Scientist: The target is a bacterial acylphosphatase, with this sequence: MVRIRTYLSGIVQGVGMRYYVSRLANRFDITGYVKNLPDGRVEIIAEGPENQIRTFLERIKKTPVGSIDNIETEWEPYKNEFTQFEVRF

The starting minibinder is: MREELELTREMVQAPDFPPQEGKGFMIRVEKFFAEFLTDADRAEIRRAIAELGALLAAGELSDEELRQTIRRDPETLASKVEAGMRRKAAQ

Predicted structure:
Amino acid sequence: MVRIRTYLSGIVQGVGMRYYVSRLANRFDITGYVKNLPDGRVEIIAEGPENQIRTFLERIKKTPVGSIDNIETEWEPYKNEFTQFEVRF
Amino acid sequence: MREELELTREMVQAPDFPPQEGKGFMIRVEKFFAEFLTDADRAEIRRAIAELGALLAAGELSDEELRQTIRRDPETLASKVEAGMRRKAAQ
């Protein structure tokens, strides 16, 4: 079990990105959230099996919604903080 | 490509999908799948995007009415993209 903090930059807000990421996350054993930040980025906090987290990140790169210019991921100790994956505001 | 298309269908069916992001969503998805669309398909989709933009600007529809309008657009786009994928596979 691992934890990530990921930031998406580019054309990532106002295009359905949070909802796409949420639907994608449901294909995995992943908990956490996705939200828009005031600076125009999208923040993803996710916890789950390392192999599923890595696959999830690779799938995000293939998004048909928006245009990702940069992905920054920080790997953090697992906290078991969440019970589901949700869109936050 | 097919999985990405299927996820776009699923996300707009969510009860809380924000209709205000529908125009931006359609613009980006049309661009992403452009290689599978004929020029006629793209023109038709772009007219639908413009119509959605006008509906959003007018403010006369409820959020649920806007969601229903948006949900029809991904199905039309998906059908056109699938046809294009079949054409390319036959080459």

Colleague: All structures here are computed, and every effect on binding is a judgment from a predicted interface, not a measurement.

Scientist: What does p.Gly24Trp do to the binder?

Colleague: It comes out far behind the starting design in the prediction. Gly24, in the binder's second helix, only grazes the target's Gly14 and Val15, and with tryptophan there is no reliable bound arrangement. Glycine probably lets the helix lie close to that target loop, leaving no room for a bulky ring.

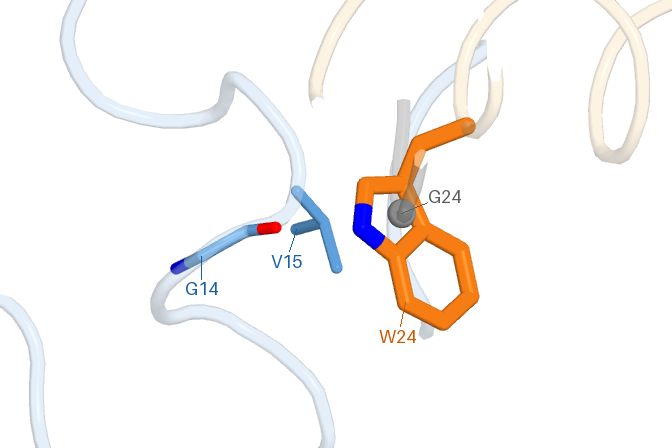
Close-up of p.Gly24Trp near the target's Gly14 and Val15, with the old side chain in gray, the new one in orange and target residues in blue. In every panel, a dashed line is a polar contact in that particular model; only those that persist from model to model count as bonds in the text.

Scientist: And p.Val29Leu, in the same helix?

Colleague: That is a predicted gain, and it becomes the baseline. Val29 hardly reaches the target's Pro64 and Val65, whereas leucine rests against Pro64. Its extra length plausibly closes a gap over this nonpolar loop. Elsewhere, the binder's Glu10 and Ala14 pick up packing, while its Glu21 loses a hydrogen bond to the target's Val15 backbone.

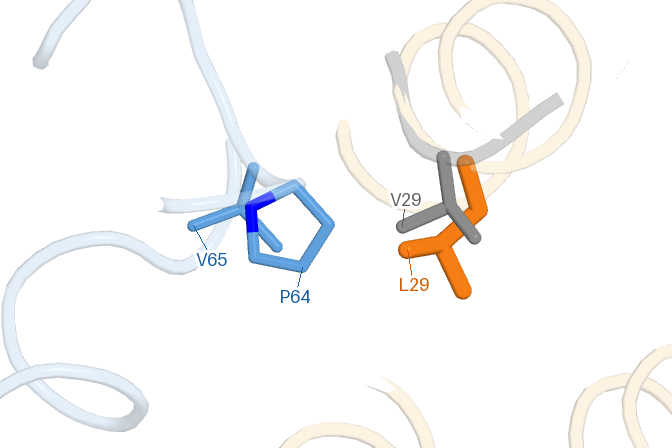
The p.Val29Leu mutation beside the target's Pro64 and Val65.

Scientist: How does the neighboring p.Arg28Lys fare?

Colleague: It scores far below the baseline. The binder's Arg28 lies against the target's Val15, Val65 and Gly66, but the lysine variant cannot be placed with confidence. Both residues are positive, so keeping the charge is evidently not enough. The contacts don't explain so large a loss.

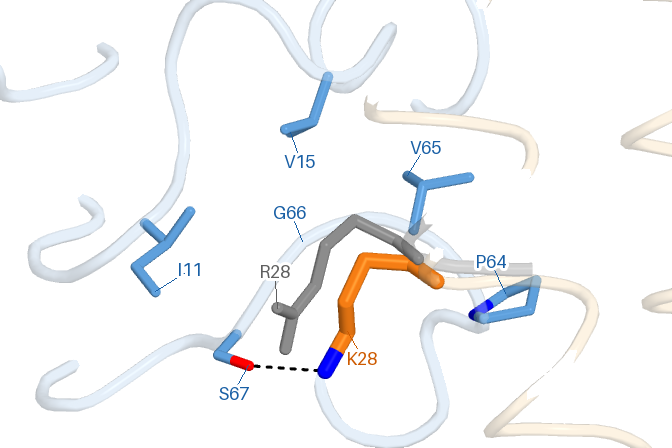
The p.Arg28Lys mutation with the target's Ile11, Val15 and Pro64 through Ser67.

Scientist: What about p.Leu7Met, in the first helix?

Colleague: It is predicted to bind much worse, so leucine stays. Leu7 nestles among Tyr20, Arg23, Leu24 and Arg27 on a target helix, and methionine leaves the complex uncertain. Both are hydrophobic, which suggests that shape matters: a branched side chain may fill this site more firmly than a flexible, unbranched one.

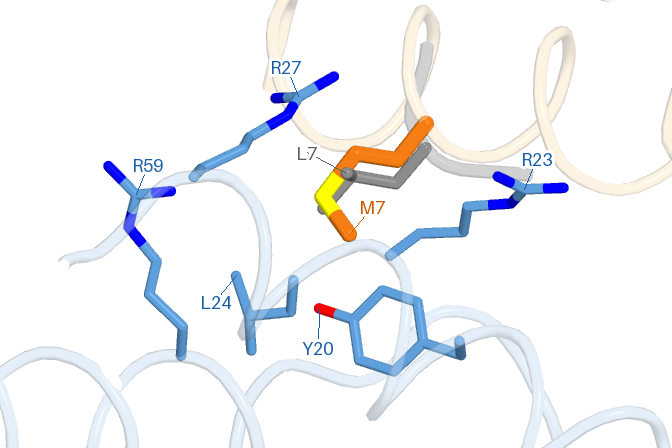
The p.Leu7Met mutation among the target's Tyr20, Arg23, Leu24 and Arg27.

Scientist: What happens with p.Phe25Met?

Colleague: This variant comes out ahead in the prediction and is carried forward. In the binder's second helix, Phe25 leans on the target's Val65, while methionine meets Val15 instead. The binder's Leu29 now reaches Val65, although its Glu4 loses a salt bridge to the target's Arg59. Replacing the rigid ring may let the helix settle more comfortably against both target loops.

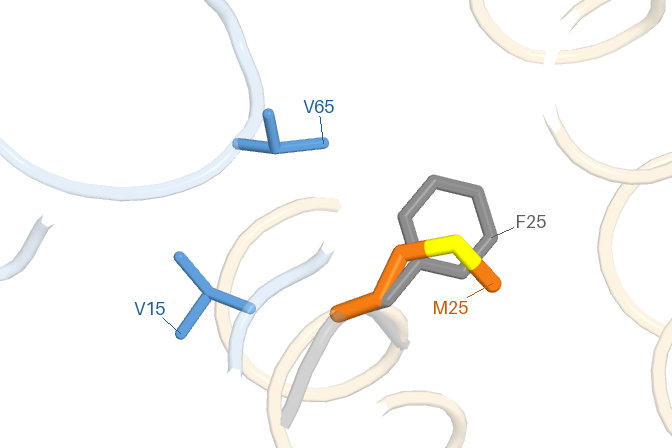
The p.Phe25Met mutation near the target's Val15 and Val65.

Scientist: And p.Pro18Lys, in the loop between those helices?

Colleague: A large predicted loss, and the baseline stands. The binder's Pro18 sits against the target's Tyr19, and with lysine no dependable complex emerges. Proline both packs well on aromatic rings and stiffens a loop. Lysine probably gives up those advantages, while bringing positive charge toward the target's Arg18.

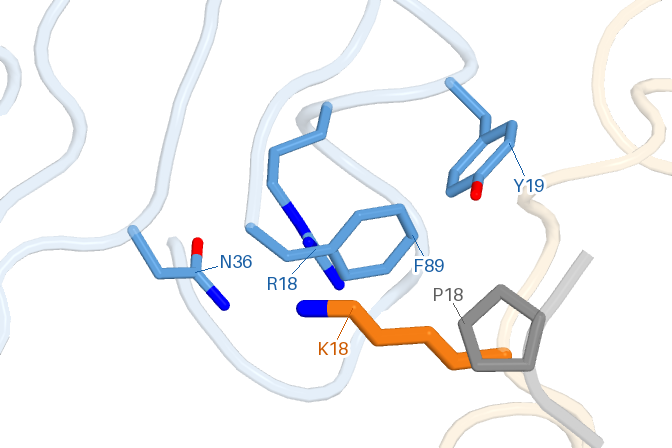
The p.Pro18Lys variant laid onto the earlier design's pose, near the target's Arg18 and Tyr19.

Scientist: How does the combination p.Leu7Ile + p.Arg28Phe do?

Colleague: It is predicted to bind better, and both mutations enter the baseline. Ile7 keeps leucine's partners on the target helix. Phe28 covers the target's Ile11, Val15, Val65 and Gly66, as arginine does in the preceding baseline, and adds Ser67. The binder's Glu4 and Met11 each shed some packing. A ring may suit that largely nonpolar patch, but neither mutation can be credited separately.

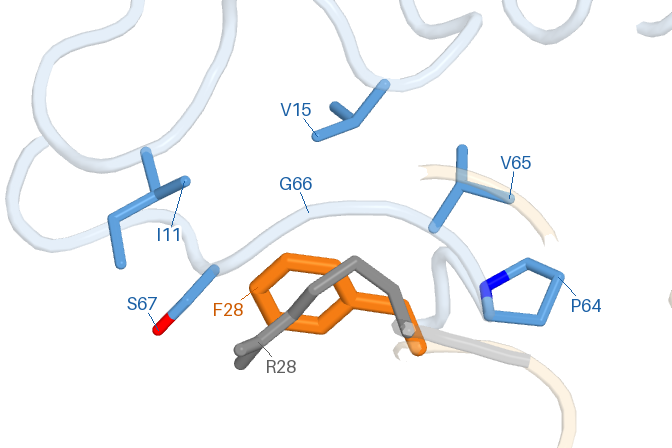
The p.Arg28Phe mutation with the target's Ile11, Val15 and Pro64 through Ser67.

Scientist: What does p.Pro74Phe do?

Colleague: It scores above the baseline and takes its place. Position 74, in the binder's fourth helix, has no consistent contact with the target before or after, and the binder's Ala14 actually loses its packing on the target's Tyr19. The contacts therefore don't explain the gain. Removing a proline might steady the helix, but that is conjecture.

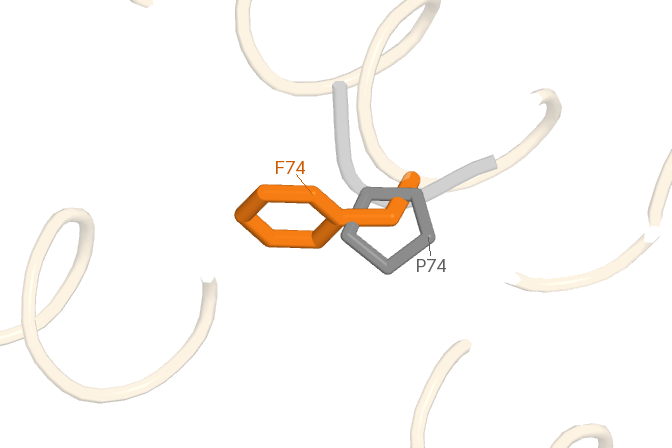
The p.Pro74Phe mutation, with no target residue close enough to be drawn.

Scientist: What about p.Ile7Glu + p.Met25Ile?

Colleague: The pair falls far behind in the prediction, and neither is kept. The binder's Ile7 is well seated, while its Met25 by now only brushes the target's Val15 and Val65. After the mutations, the binder has no convincing placement. Putting a charge against the target's Tyr20 and Leu24 could be costly despite the nearby arginines, but the isoleucine at 25 may also contribute.

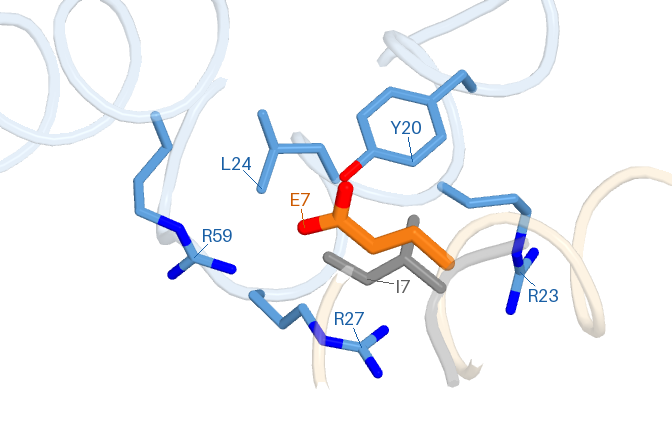
The p.Ile7Glu mutation laid onto the earlier design's pose, among the target's Tyr20, Arg23, Leu24 and Arg27.

Scientist: And p.Glu21Phe, in the second helix?

Colleague: Predicted binding is much worse, so glutamate remains. The binder's Glu21 lies along the target's Gly14, Val15 and Gly16, hydrogen bonds to the Gly16 backbone and forms a salt bridge with Arg18. Phenylalanine can make neither polar interaction, and the modelled complex becomes unreliable. This loop, with its backbone amides and adjacent arginine, looks suited to holding a negative group.

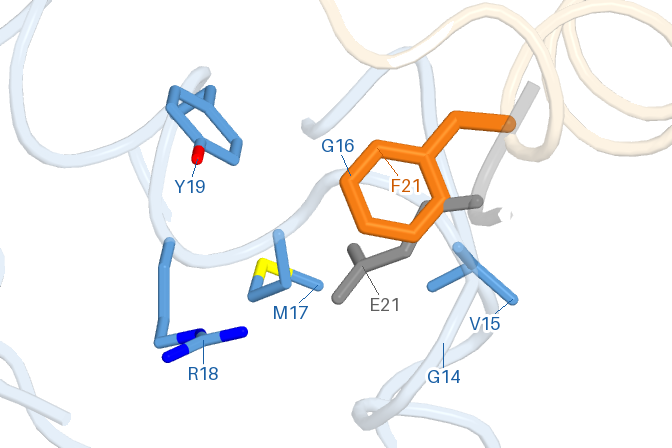
The p.Glu21Phe mutation beside the target's Gly14 through Tyr19.

Scientist: How does p.Ile7Asn fare by itself?

Colleague: It scores far below the baseline and is dropped. Isoleucine's packing on the target's Tyr20, Arg23, Leu24 and Arg27 gives way to an unresolved interface. Asparagine is similar in size but polar. Taken with the methionine result, this suggests that the site needs a side chain that is both hydrophobic and branched.

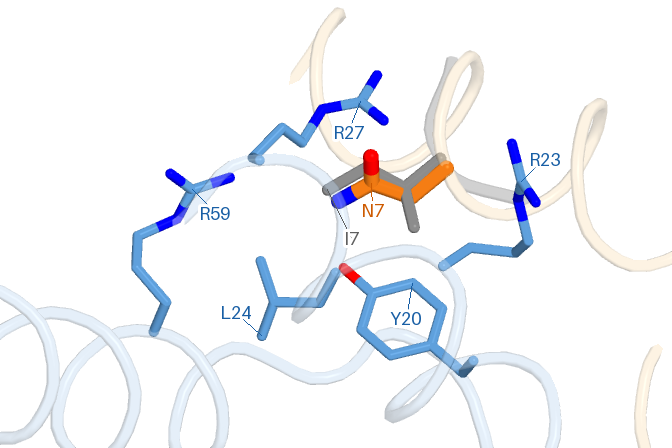
The p.Ile7Asn variant laid onto the earlier design's pose, among the target's Tyr20, Arg23, Leu24 and Arg27.

Scientist: What happens with p.Phe28His?

Colleague: It comes out about level in the prediction, so the baseline keeps phenylalanine. Histidine retains the packing on the target's Ile11, Val15, Val65 and Gly66, loses Ser67, and adds a hydrogen bond to the Gly66 backbone. The binder's Ala14 also regains the target's Tyr19. The new bond may offset the smaller nonpolar surface.

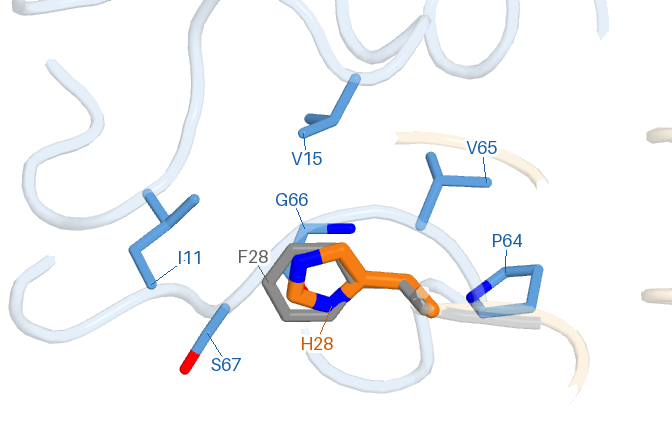
The p.Phe28His mutation with the target's Ile11, Val15 and Pro64 through Ser67.

Scientist: And p.Phe28Thr?

Colleague: Predicted binding is essentially unchanged, and phenylalanine again stays. Threonine's packing shrinks to the target's Val65 and Gly66, but it too hydrogen bonds to the Gly66 backbone. The binder's Glu21, Met25 and Phe33 gain contacts, while its Ile7, Glu10 and Asp16 lose some. A ring is apparently not required at 28, which makes the lysine result no easier to explain.

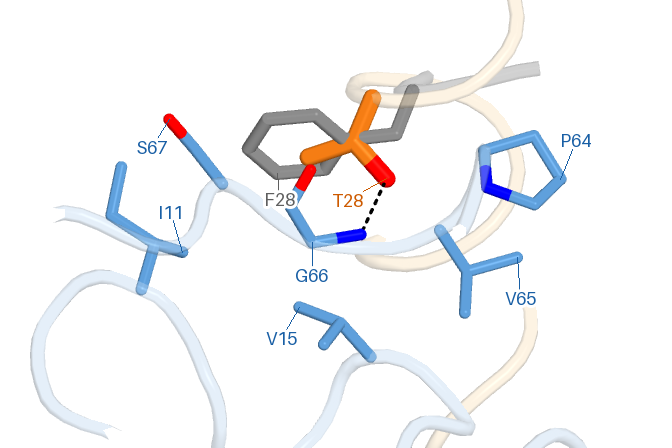
The p.Phe28Thr mutation with the target's Ile11, Val15 and Pro64 through Ser67.

Scientist: What does p.Glu6Asp do in the first helix?

Colleague: It scores about the same as the baseline and isn't adopted. Either acid at this binder position only skims the target's Arg27, so shortening the side chain probably sacrifices little. The binder's Ala14 picks up the target's Tyr19, with no evident benefit.

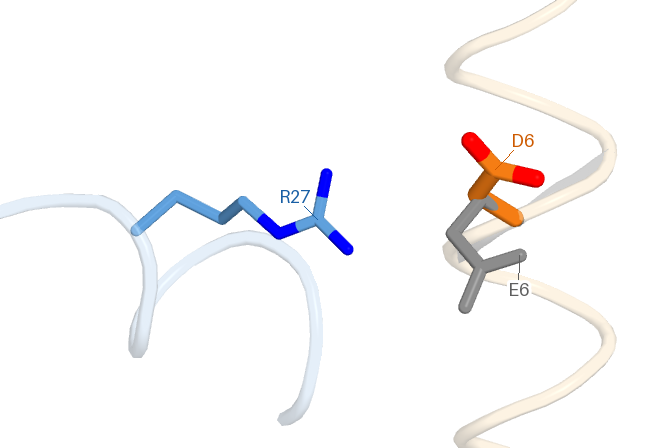
The p.Glu6Asp mutation near the target's Arg27.

Scientist: What about p.Glu10Gln, one turn along?

Colleague: That brings a large predicted loss, so Glu10 is retained. It rests on the target's Arg23 and forms a salt bridge with Arg27, whereas the glutamine variant has no trustworthy bound structure. Glutamine has nearly the same shape but is neutral, which points to the negative charge as what these arginines need.

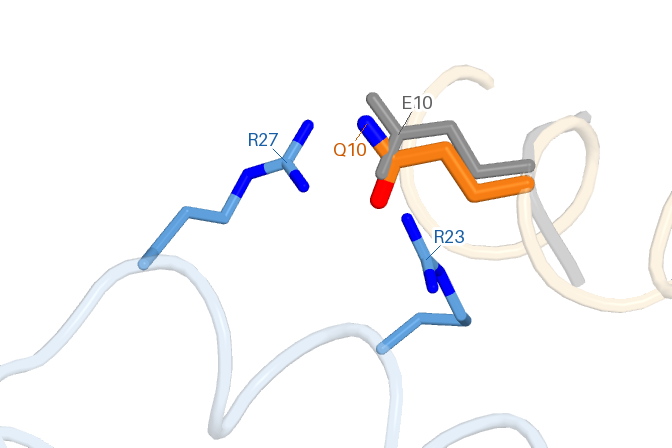
The p.Glu10Gln variant laid onto the earlier design's pose, beside the target's Arg23 and Arg27.

Scientist: And p.Met11Leu?

Colleague: It lands far behind in the prediction, and methionine stays. From the binder's first helix, Met11 reaches the target's Gly16, Tyr19 and Tyr20, but with leucine the binder's placement is in doubt. A slim, flexible chain may fit beside those tyrosines where a shorter, branched one cannot.

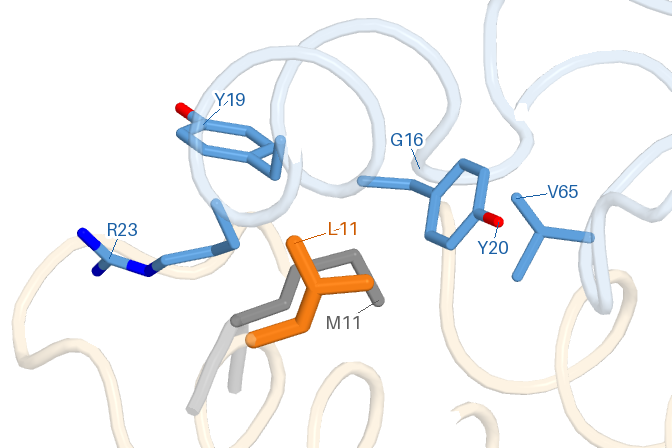
The p.Met11Leu mutation near the target's Gly16, Tyr19 and Tyr20.

Scientist: Which design is best overall?

Colleague: The one carrying p.Leu7Ile + p.Phe25Met + p.Arg28Phe + p.Val29Leu + p.Pro74Phe. It is predicted to bind far better than the start, with a confidently modelled interface. Its sequence is: MREELEITREMVQAPDFPPQEGKGMMIFLEKFFAEFLTDADRAEIRRAIAELGALLAAGELSDEELRQTIRRDFETLASKVEAGMRRKAAQ

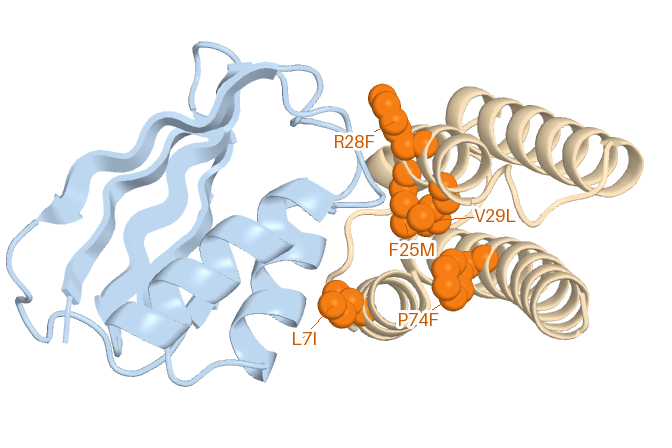
The whole final complex, with the target in pale blue, the binder in pale orange and side chains that differ from the start as orange spheres.

Scientist: So what does this target want from a binder?

Colleague: The predictions favor closely fitted hydrophobic packing flanked by acids. Against the target helix, that means isoleucine or leucine at binder position 7, methionine at 11, and Pro18 on the target's Tyr19. Glutamates at 10 and 21 answer the target's Arg27 and Arg18, with Glu21 also holding the Gly16 backbone.

Over the target loop from Thr63 to Ser67, the favored binder has Leu29 and Phe32, with phenylalanine, histidine or threonine at 28. Methionine at 25 and phenylalanine at 74 also help in the predictions, despite little or no direct contact in the final design.

The predictions argue against a large ring at 24, a polar residue at 7, lysine at 18 or 28, and removing the charge at 10 or 21. Even swapping one hydrophobic residue for another calls for care, since methionine is favored over leucine at 11 but disfavored at 7.